# Shaping a helical minibinder against Q9YDZ1

The target is the protein with UniProt accession Q9YDZ1. Its binding site consists mainly of a loop and two helices, where nonpolar side chains lie among charged ones.

Target sequence: MVQGLPGEFEDYLYRVIASLYRYAERLVVVDYPSSPTRRSIDLIVSLPGSRVVLIKAIYDASLISKKEVEELSAVANSLGVSAVIIAERMGREDLLTGVVYDRYGVNMVNLETFENFVSGREEVYVTRYKDIYTVSISSEKLREKRLEKGLSLGHLAYMLKTSRKSIYEYERGVMSPSVEKAEKLVDILGEEILEPIDILTSPRKPVSKRDFDKPEEALVGEKLLELGFKVSHAKRTVVDLVAGRSGEEGVGSRIMIVVKRSREGRERMMSRIMKGVKMGSILSSSLYAVVNREEKSLIKDIDYTKTIVKDVREFINDVSRGRVEENEE

Starting binder, 95 residues: SPEELEEAIERIYEAIRITLSAFGREEQGRLEEAMEKYREAVRILEEVLKELEKILPRIDSEETREYIERVIEFLREAIELYLEKVEELEKQRGE

This is the structural model for those sequences.
């Protein structure tokens, strides 16, 4: 039976948690929405070196849609953090250890690959795109070692049974060799030509979209865009809006916002706020609850030291004042 | 048509930016200017609402129909909110 029952989803998620607990400095489980196939983020981990990673963990990655992955990607990009999918298969295909796959612009690896990478036991060199497996090569080392061996582009191309143009493109970094060609290159030039892949880079070409589920959310989002934040509206996680702005070595400030969703009761909103506080803690960001006067009664029992409660006007004033003070300095 | 929907969305963003401008005028104590901006935003949103209500019965795609219905709900909520704001400001001006 393939993964599709709630218990089996949670079994895999628990496997991933148990594995990562040994390596993570901090780990937060994001279990909202309750359906594993409808949420964009399952885990947030802080790894040594202050690396924060948003993780989607699902045994069979074919069960998540483009919408969930695009939200994961957009949120990571807006917050200036990494994203990765941890999965064991994609439909009928098992994911190979030591290979980085692509799922809608987000890196995808199996659990063993992730463990080996974060523990430092093994580097990752292989990428799968569509049906092609390629190996990451250092353009500079490739050229250096070829010249040390006294080989011309044509001579090396002959040895690999490929074109002179292909060797030229490898050396310029515009093309990566197949696994077969890379094995021959290593045999000739040595392992020094291999370039490790950092699987924890930011998602490729994420799309930051403006959205308007609620008037309050739309106003806040547009104001943050005006102030130079990258903004993402979220529908498949605990927060409704995330925003980030660049700093010297990463995101200079991060903002996470919860608004009341349509027909949302007190219990659900409180649950999202409490989970959002945990998400904010690992991201070094406070959580804002943007609510009107009537909505404040729904959340009166929250911990106000961890959640900042504002209406739209107060929020806009706060963020505008912060920007003005920064610019004056 | 897709073009009609895209134009409607752009008009909604225009109204949102006008509302942000109204907020700025209100914070400066320029209540008449703020009310004028809120009313302008409402006028735009009401026009978009009418256009979307005309389009909705002609949509065959269930997915597109559901999206338009959500946008209509957003518009009704925004119009109500901004009209309440105008009423609030009128009371402050009338002393």
């Amino acid at each position: 039976m393939v993964q599709g029952l709630p218990g089996e989803f949670e079994d895999y998620l628990y496997r991933v948690i148990a594995s990562l607990y040994r390596y993570a400095e901090r780990l937060v489980v994001v279990d909202y929405p309750s359906s594993p196939t409808r949420r964009s983020i399952d885990l947030i981990v802080s790894l040594p070196g202050s690396r924060v990673v948003l993780i989607k963990a699902i045994y069979d990655a074919s069960l998540i849609s483009k919408k969930e992955v695009e939200e994961l990607s957009a949120v990571a990009n807006s917050l200036g953090v990494s994203a990765v999918i941890i999965a064991e298969r994609m439909g009928r295909e098992d994911l190979l250890t030591g290979v980085v796959y692509d799922r809608y612009g987000v890196n995808m690896v199996n659990l063993e690959t992730f463990e080996n990478f974060v523990s430092g036991r093994e580097e990752v060199y292989v990428t799968r795109y569509k049906d092609i497996y390629t190996v990451s090569i250092s353009s500079e080392k490739l050229r250096e070692k070829r010249l040390e061996k006294g080989l011309s582009l044509g001579h090396l191309a002959y040895m690999l049974k490929t074109s002179r143009k292909s060797i030229y493109e490898y050396e310029r970094g515009v093309m990566s060799p197949s696994v077969e060609k890379a094995e021959k290159l290593v045999d000739i030039l040595g392992e020094e030509i291999l370039e490790p892949i950092d699987i924890l880079t930011s998602p490729r070409k994420p799309v930051s979209k403006r959205d308007f589920d609620k008037p309050e959310e739309a106003l806040v989002g547009e104001k943050l865009l005006e102030l130079g934040f990258k903004v993402s509206h979220a529908k498949r996680t605990v927060v409704d809006l995330v925003a980030g702005r660049s700093g010297e070595e990463g995101v200079g400030s991060r903002i996470m916002i919860v608004v009341k969703r349509s027909r949302e009761g007190r219990e659900r909103m409180m649950s999202r706020i409490m989970k959002g506080v945990k998400m904010g803690s690992i991201l070094s960001s406070s959580l804002y609850a943007v609510v009107n006067r009537e909505e404040k009664s729904l959340i009166k029992d929250i911990d106000y030291t961890k959640t900042i409660v504002k209406d739209v006007r107060e929020f806009i004033n706060d963020v505008s004042r912060g920007r003005v003070e920064e610019n004056e300095e | 048509s897709p073009e009609e929907l895209e134009e409607a969305i752009e008009r909604i963003y225009e109204a949102i930016r006008i509302t942000l401008s109204a907020f700025g005028r209100e914070e400066q104590g320029r209540l008449e200017e703020a009310m004028e901006k809120y009313r302008e935003a409402v006028r735009i949103l009401e026009e978009v609402l009418k256009e979307l209500e005309k389009i909705l019965p002609r949509i065959d795609s269930e997915e597109t129909r559901e999206y338009i219905e959500r946008v209509i709900e957003f518009l009704r909520e925004a119009i109500e909110l901004y009209l309440e704001k105008v009423e609030e400001l009128e009371k402050q001006r009338g002393e």

The target's loop carries Arg210 and Phe212, the following helix spans Pro215 to Glu226, and the other helix presents Arg313 and Ile316. The binder meets them with helices 1 and 3. Residues numbered above 200 always belong to the target.

All structures here are modeled, so every effect on binding is a prediction, not a measurement. Each trial makes one or two swaps in the parent, the best design so far, and is compared with it.

## Helix 3 beside the target's Pro215

Problem 1. What does tyrosine in place of the binder's Ala78 do?

Solution. The design ranks far lower, and Ala78 stays. Alanine rests against Pro215, whereas the tyrosine variant cannot be placed reliably on the target. There is probably room here for a methyl group but not an aromatic ring.

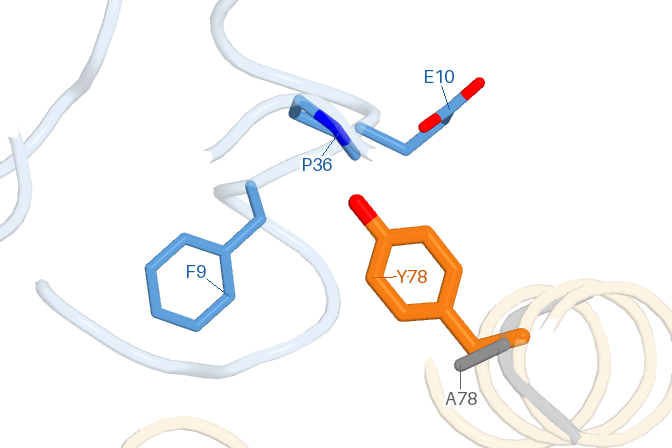
Tyrosine (orange) in place of Ala78 (gray), with the old binder laid onto the new pose and the target's Phe9, Glu10 and Pro36 in blue. Throughout, dashed lines are the polar contacts of just the one model drawn; the description keeps to bonds found in a majority of the models.

## Helix 1 at the edge of the site

Problem 2. How does the binder fare with histidine in place of Ser21?

Solution. It is expected to be a weaker binder, so the swap is dropped. Ser21 has no consistent target contact, and the histidine variant has no dependable pose. The contacts do not explain the loss.

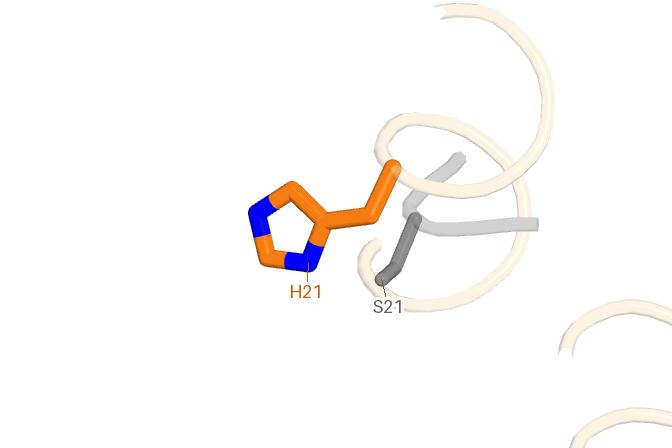
Histidine in place of Ser21, with no target residue close enough to draw.

Problem 3. What about arginine in place of Ser21?

Solution. The calculation favors it, and Arg21 enters the parent. Like serine, arginine makes no lasting contact with the target. It generally suits a helix better than serine or histidine does, which is one possible reason.

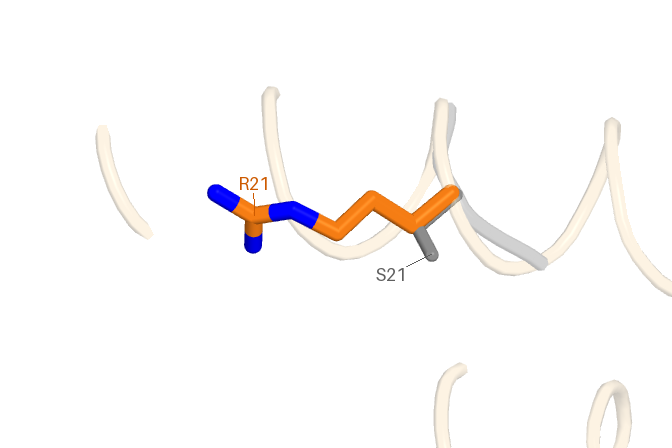
Arginine in place of Ser21, with no target residue near enough to show.

Problem 4. What follows from methionine in place of the binder's Gly24?

Solution. The rank is about the same, and the parent stands. Glycine has no steady partner, and methionine only grazes Glu226. A nonpolar chain seems to offer little to this charged edge.

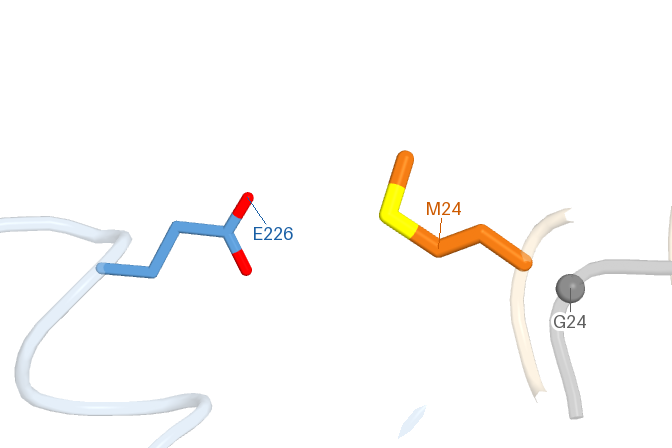
Methionine in place of Gly24, beside the target's Glu226.

Problem 5. And glutamate in place of Gly24?

Solution. This design ranks far higher and becomes the parent. Where glycine offered no side chain, Glu24 forms a salt bridge with Lys223. Since methionine changed little, the negative charge is the likely source of the gain. It apparently outweighs the like charges now close together: Glu24 near Glu226, and the binder's Arg21 near Lys223.

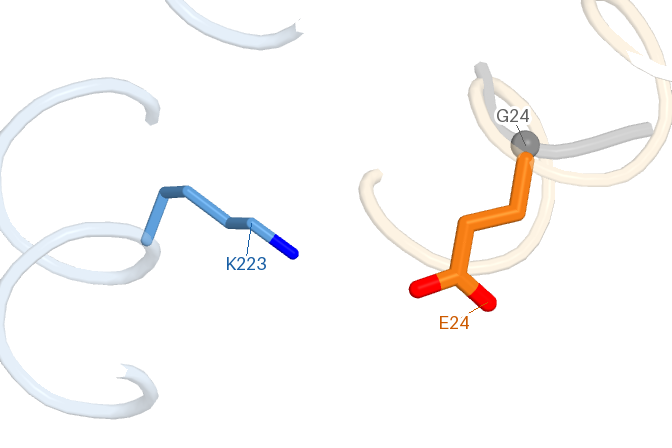
Glutamate in place of Gly24, beside the target's Lys223.

## The face formed by the target's helices

Problem 6. What happens with isoleucine in place of the binder's Thr19 and phenylalanine in place of Leu20?

Solution. The pair is disfavored by the calculation and set aside. Leu20 lies against Leu219, Glu222 and Lys223, and phenylalanine also reaches Glu226 and Ile316. However, Ile19 only brushes Leu219, which threonine packed against, and the parent's salt bridge from Arg21 to Glu226 disappears. The ring may crowd its neighbors, though either swap could be responsible.

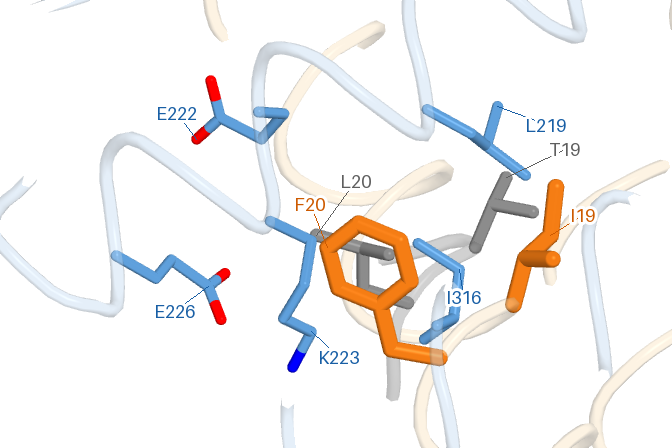
Phenylalanine in place of Leu20 and isoleucine in place of Thr19, with the target's Leu219, Glu222, Lys223, Glu226 and Ile316.

Problem 7. How does the binder rank with glutamine in place of Glu10 and valine in place of Leu20?

Solution. It ranks far lower, and neither swap is kept. Glu10 had no steady contact, and Gln10 scarcely reaches Arg210. Val20 keeps Leu219 but loses Glu222 and Lys223, while the binder's Arg17 loses its salt bridge to Glu222. Valine may be too short, although this trial does not isolate it.

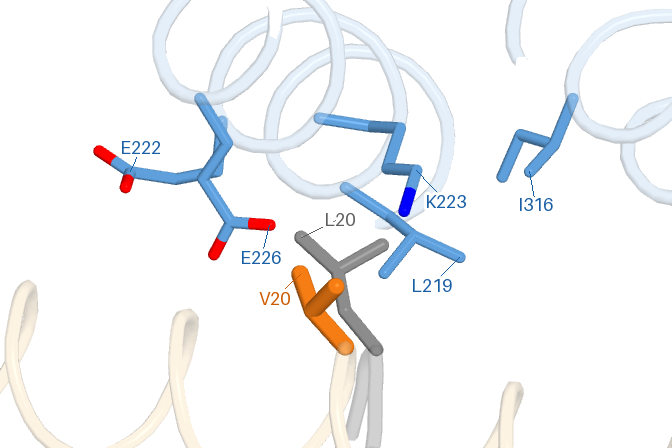
Valine in place of Leu20, with target residues including Leu219, Glu222 and Lys223.

Problem 8. What comes of lysine in place of the binder's Leu20 and isoleucine in place of Phe23?

Solution. A far weaker binder is expected, so the parent stays. Leu20 and Phe23 both cover Leu219, and the ring also meets Val312, Arg313 and Ile316. The variant yields no trustworthy pose. Adding positive charge near Lys223 and removing the ring are both plausible causes.

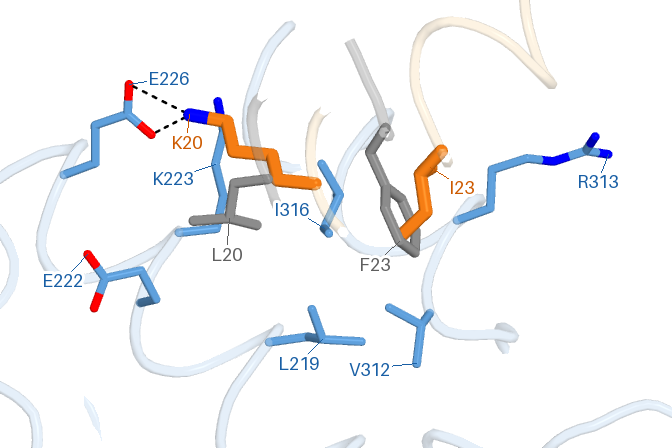
Lysine in place of Leu20 and isoleucine in place of Phe23, with target residues including Leu219, Lys223, Arg313 and Ile316.

Problem 9. What is the effect of isoleucine in place of the binder's Leu20 and phenylalanine in place of Lys85?

Solution. The design ranks higher, and both swaps carry forward. Ile20 keeps Glu222 and Lys223 but gives up Leu219. On helix 3, Lys85 held a positive charge near Arg313, whereas Phe85 lies against that arginine. The binder's Leu81 also gains contact with Glu216. Trading repulsion for packing may help, but the credit belongs to the pair.

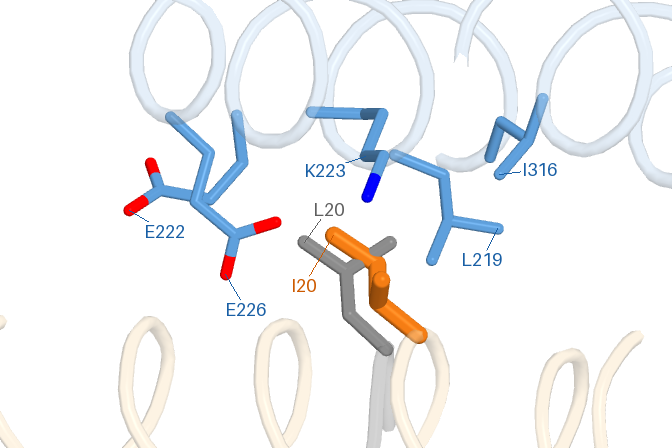
Isoleucine in place of Leu20, with target residues including Leu219, Glu222 and Lys223.

Problem 10. How does tyrosine in place of the binder's Phe23 compare?

Solution. The calculation disfavors it, and Phe23 remains. Tyrosine retains Leu219, Arg313 and Ile316 and adds Val312, but the binder's Glu27 loses its packing against Asn317 and its salt bridge to Arg321. The hydroxyl may sit poorly in this largely nonpolar patch.

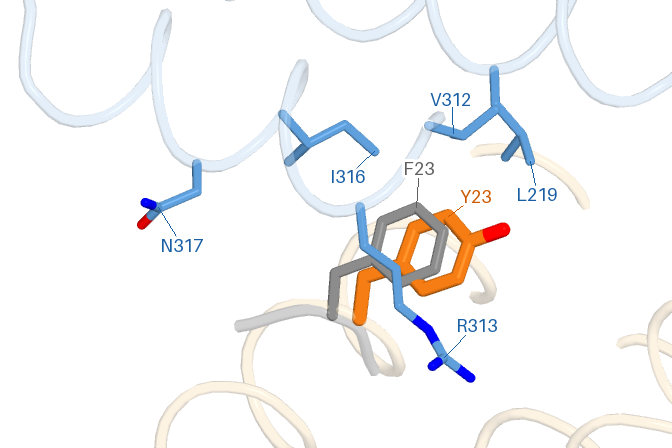
Tyrosine in place of Phe23, among the target's Leu219, Val312, Arg313, Ile316 and Asn317.

## The target's loop and nearby Leu219

Problem 11. What do valine in place of the binder's Thr19 and glutamate in place of Thr64 do together?

Solution. The design ranks slightly higher, and both swaps join the parent. Valine touches Leu219 as threonine did, with a methyl replacing the hydroxyl. On helix 3, Thr64 had no regular partner, and Glu64 just reaches Lys209. Either a better nonpolar match or a mild charge attraction could account for the small gain.

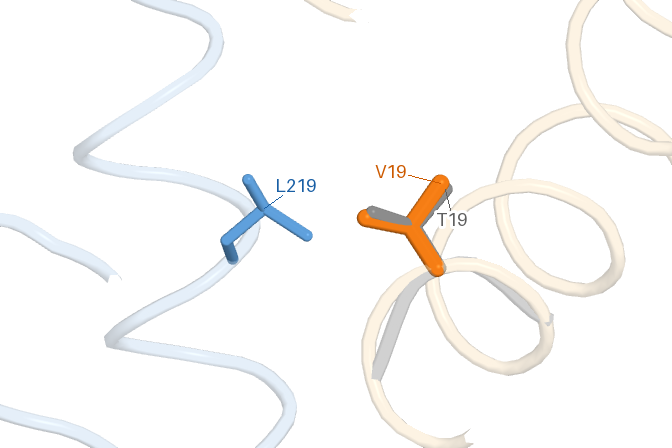
Valine in place of Thr19, beside the target's Leu219.

Problem 12. Where does glutamine in place of the binder's Tyr67 leave the design?

Solution. It ranks about level with the parent, which keeps Tyr67. Both side chains touch Arg210 and hydrogen-bond to its backbone, though only tyrosine also leans on Lys209. The ring appears dispensable when those Arg210 contacts survive.

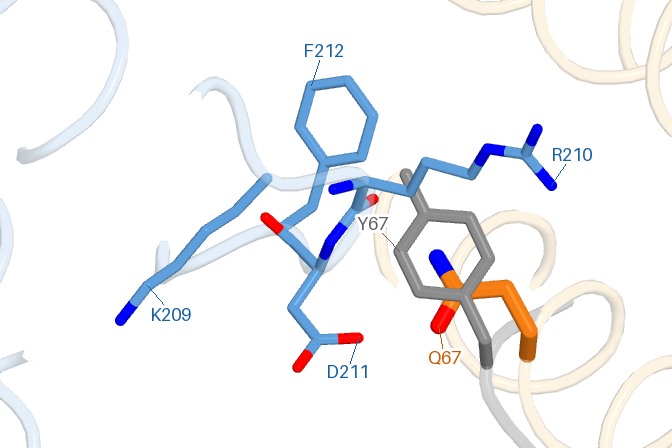
Glutamine in place of Tyr67, with the target's Lys209, Arg210, Asp211 and Phe212.

Problem 13. What does leucine in place of the binder's Val71 change?

Solution. A slightly weaker binder is expected, and valine stays. Either residue sits against Phe212, but with leucine the binder's Tyr67 loses contact with Lys209. The extra bulk may nudge helix 3 away from the loop.

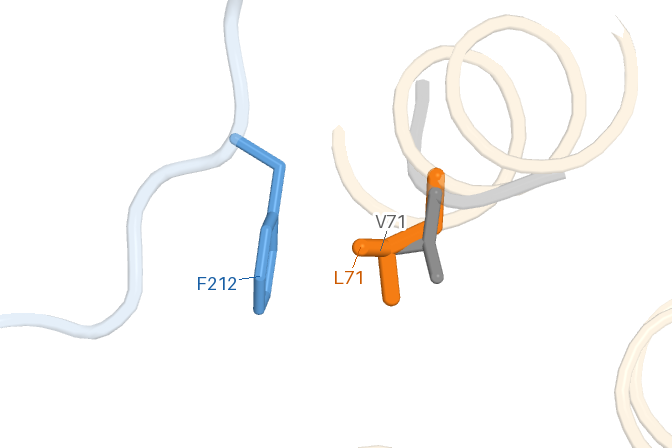
Leucine in place of Val71, beside the target's Phe212.

## Around the target's Lys223 and Arg313

Problem 14. How does the binder respond to alanine in place of Ile20?

Solution. It ranks far lower, so Ile20 is retained. Isoleucine packs against Glu222 and Lys223, while alanine merely skims Leu219. Farther along helix 1, Ile9 and Ile12 lose Phe212. This lone swap suggests that bulk at position 20 helps seat the whole helix.

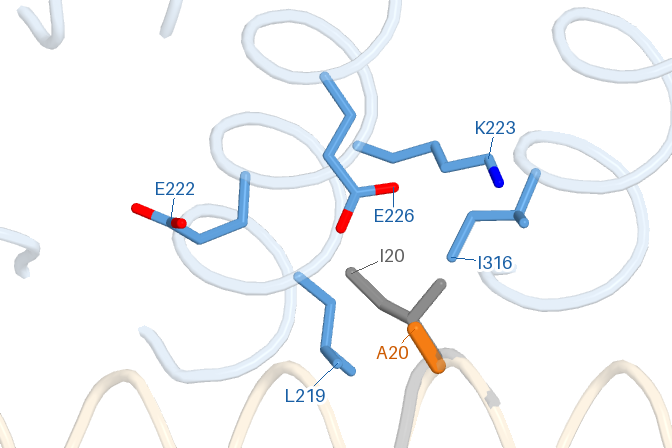
Alanine in place of Ile20, with target residues including Leu219, Glu222 and Lys223.

Problem 15. What results from tyrosine in place of the binder's Phe85?

Solution. The calculation has no clear preference, and the parent stands. Both rings lie against Arg313, so the hydroxyl seems to be tolerated here without adding much.

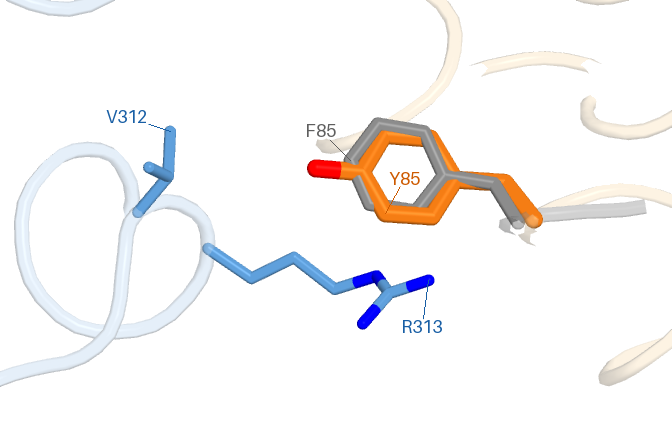
Tyrosine in place of Phe85, with the target's Val312 and Arg313.

## The whole interface

The best design comes from trial 11 and ranks far higher than the start. It carries Val19, Ile20, Arg21, Glu24, Glu64 and Phe85.

Final binder: SPEELEEAIERIYEAIRIVIRAFEREEQGRLEEAMEKYREAVRILEEVLKELEKILPRIDSEEEREYIERVIEFLREAIELYLEFVEELEKQRGE

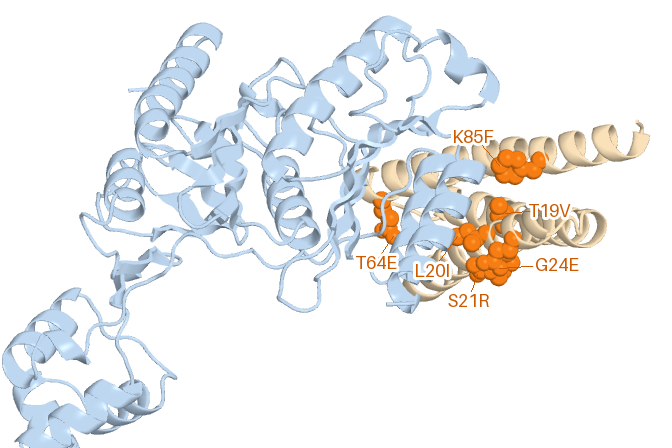
The final complex, with the target pale blue, the binder pale orange and the side chains that differ from the start as orange spheres.

The predictions favor a nonpolar core bordered by complementary charges. The binder's Ile9, Ile12, Tyr13, Val71 and Phe74 gather around Phe212, while its Ile16, Val19 and Phe23 cover Leu219. Position 20 does best with a medium-sized aliphatic residue, leucine or isoleucine. Phenylalanine is preferred at 23, and little bulk at 78.

At the rim, the predictions favor glutamate at 24, facing Lys223, and arginine at 21, which pairs with Glu226 in the final model. Either phenylalanine or tyrosine serves at 85 against Arg313, and either tyrosine or glutamine at 67 can bond to the backbone of Arg210.

The calculations argue against tyrosine at 78 or 23, histidine at 21, alanine at 20 and, mildly, leucine at 71. Valine, phenylalanine and lysine at 20 also look unpromising, though each appears only alongside another swap.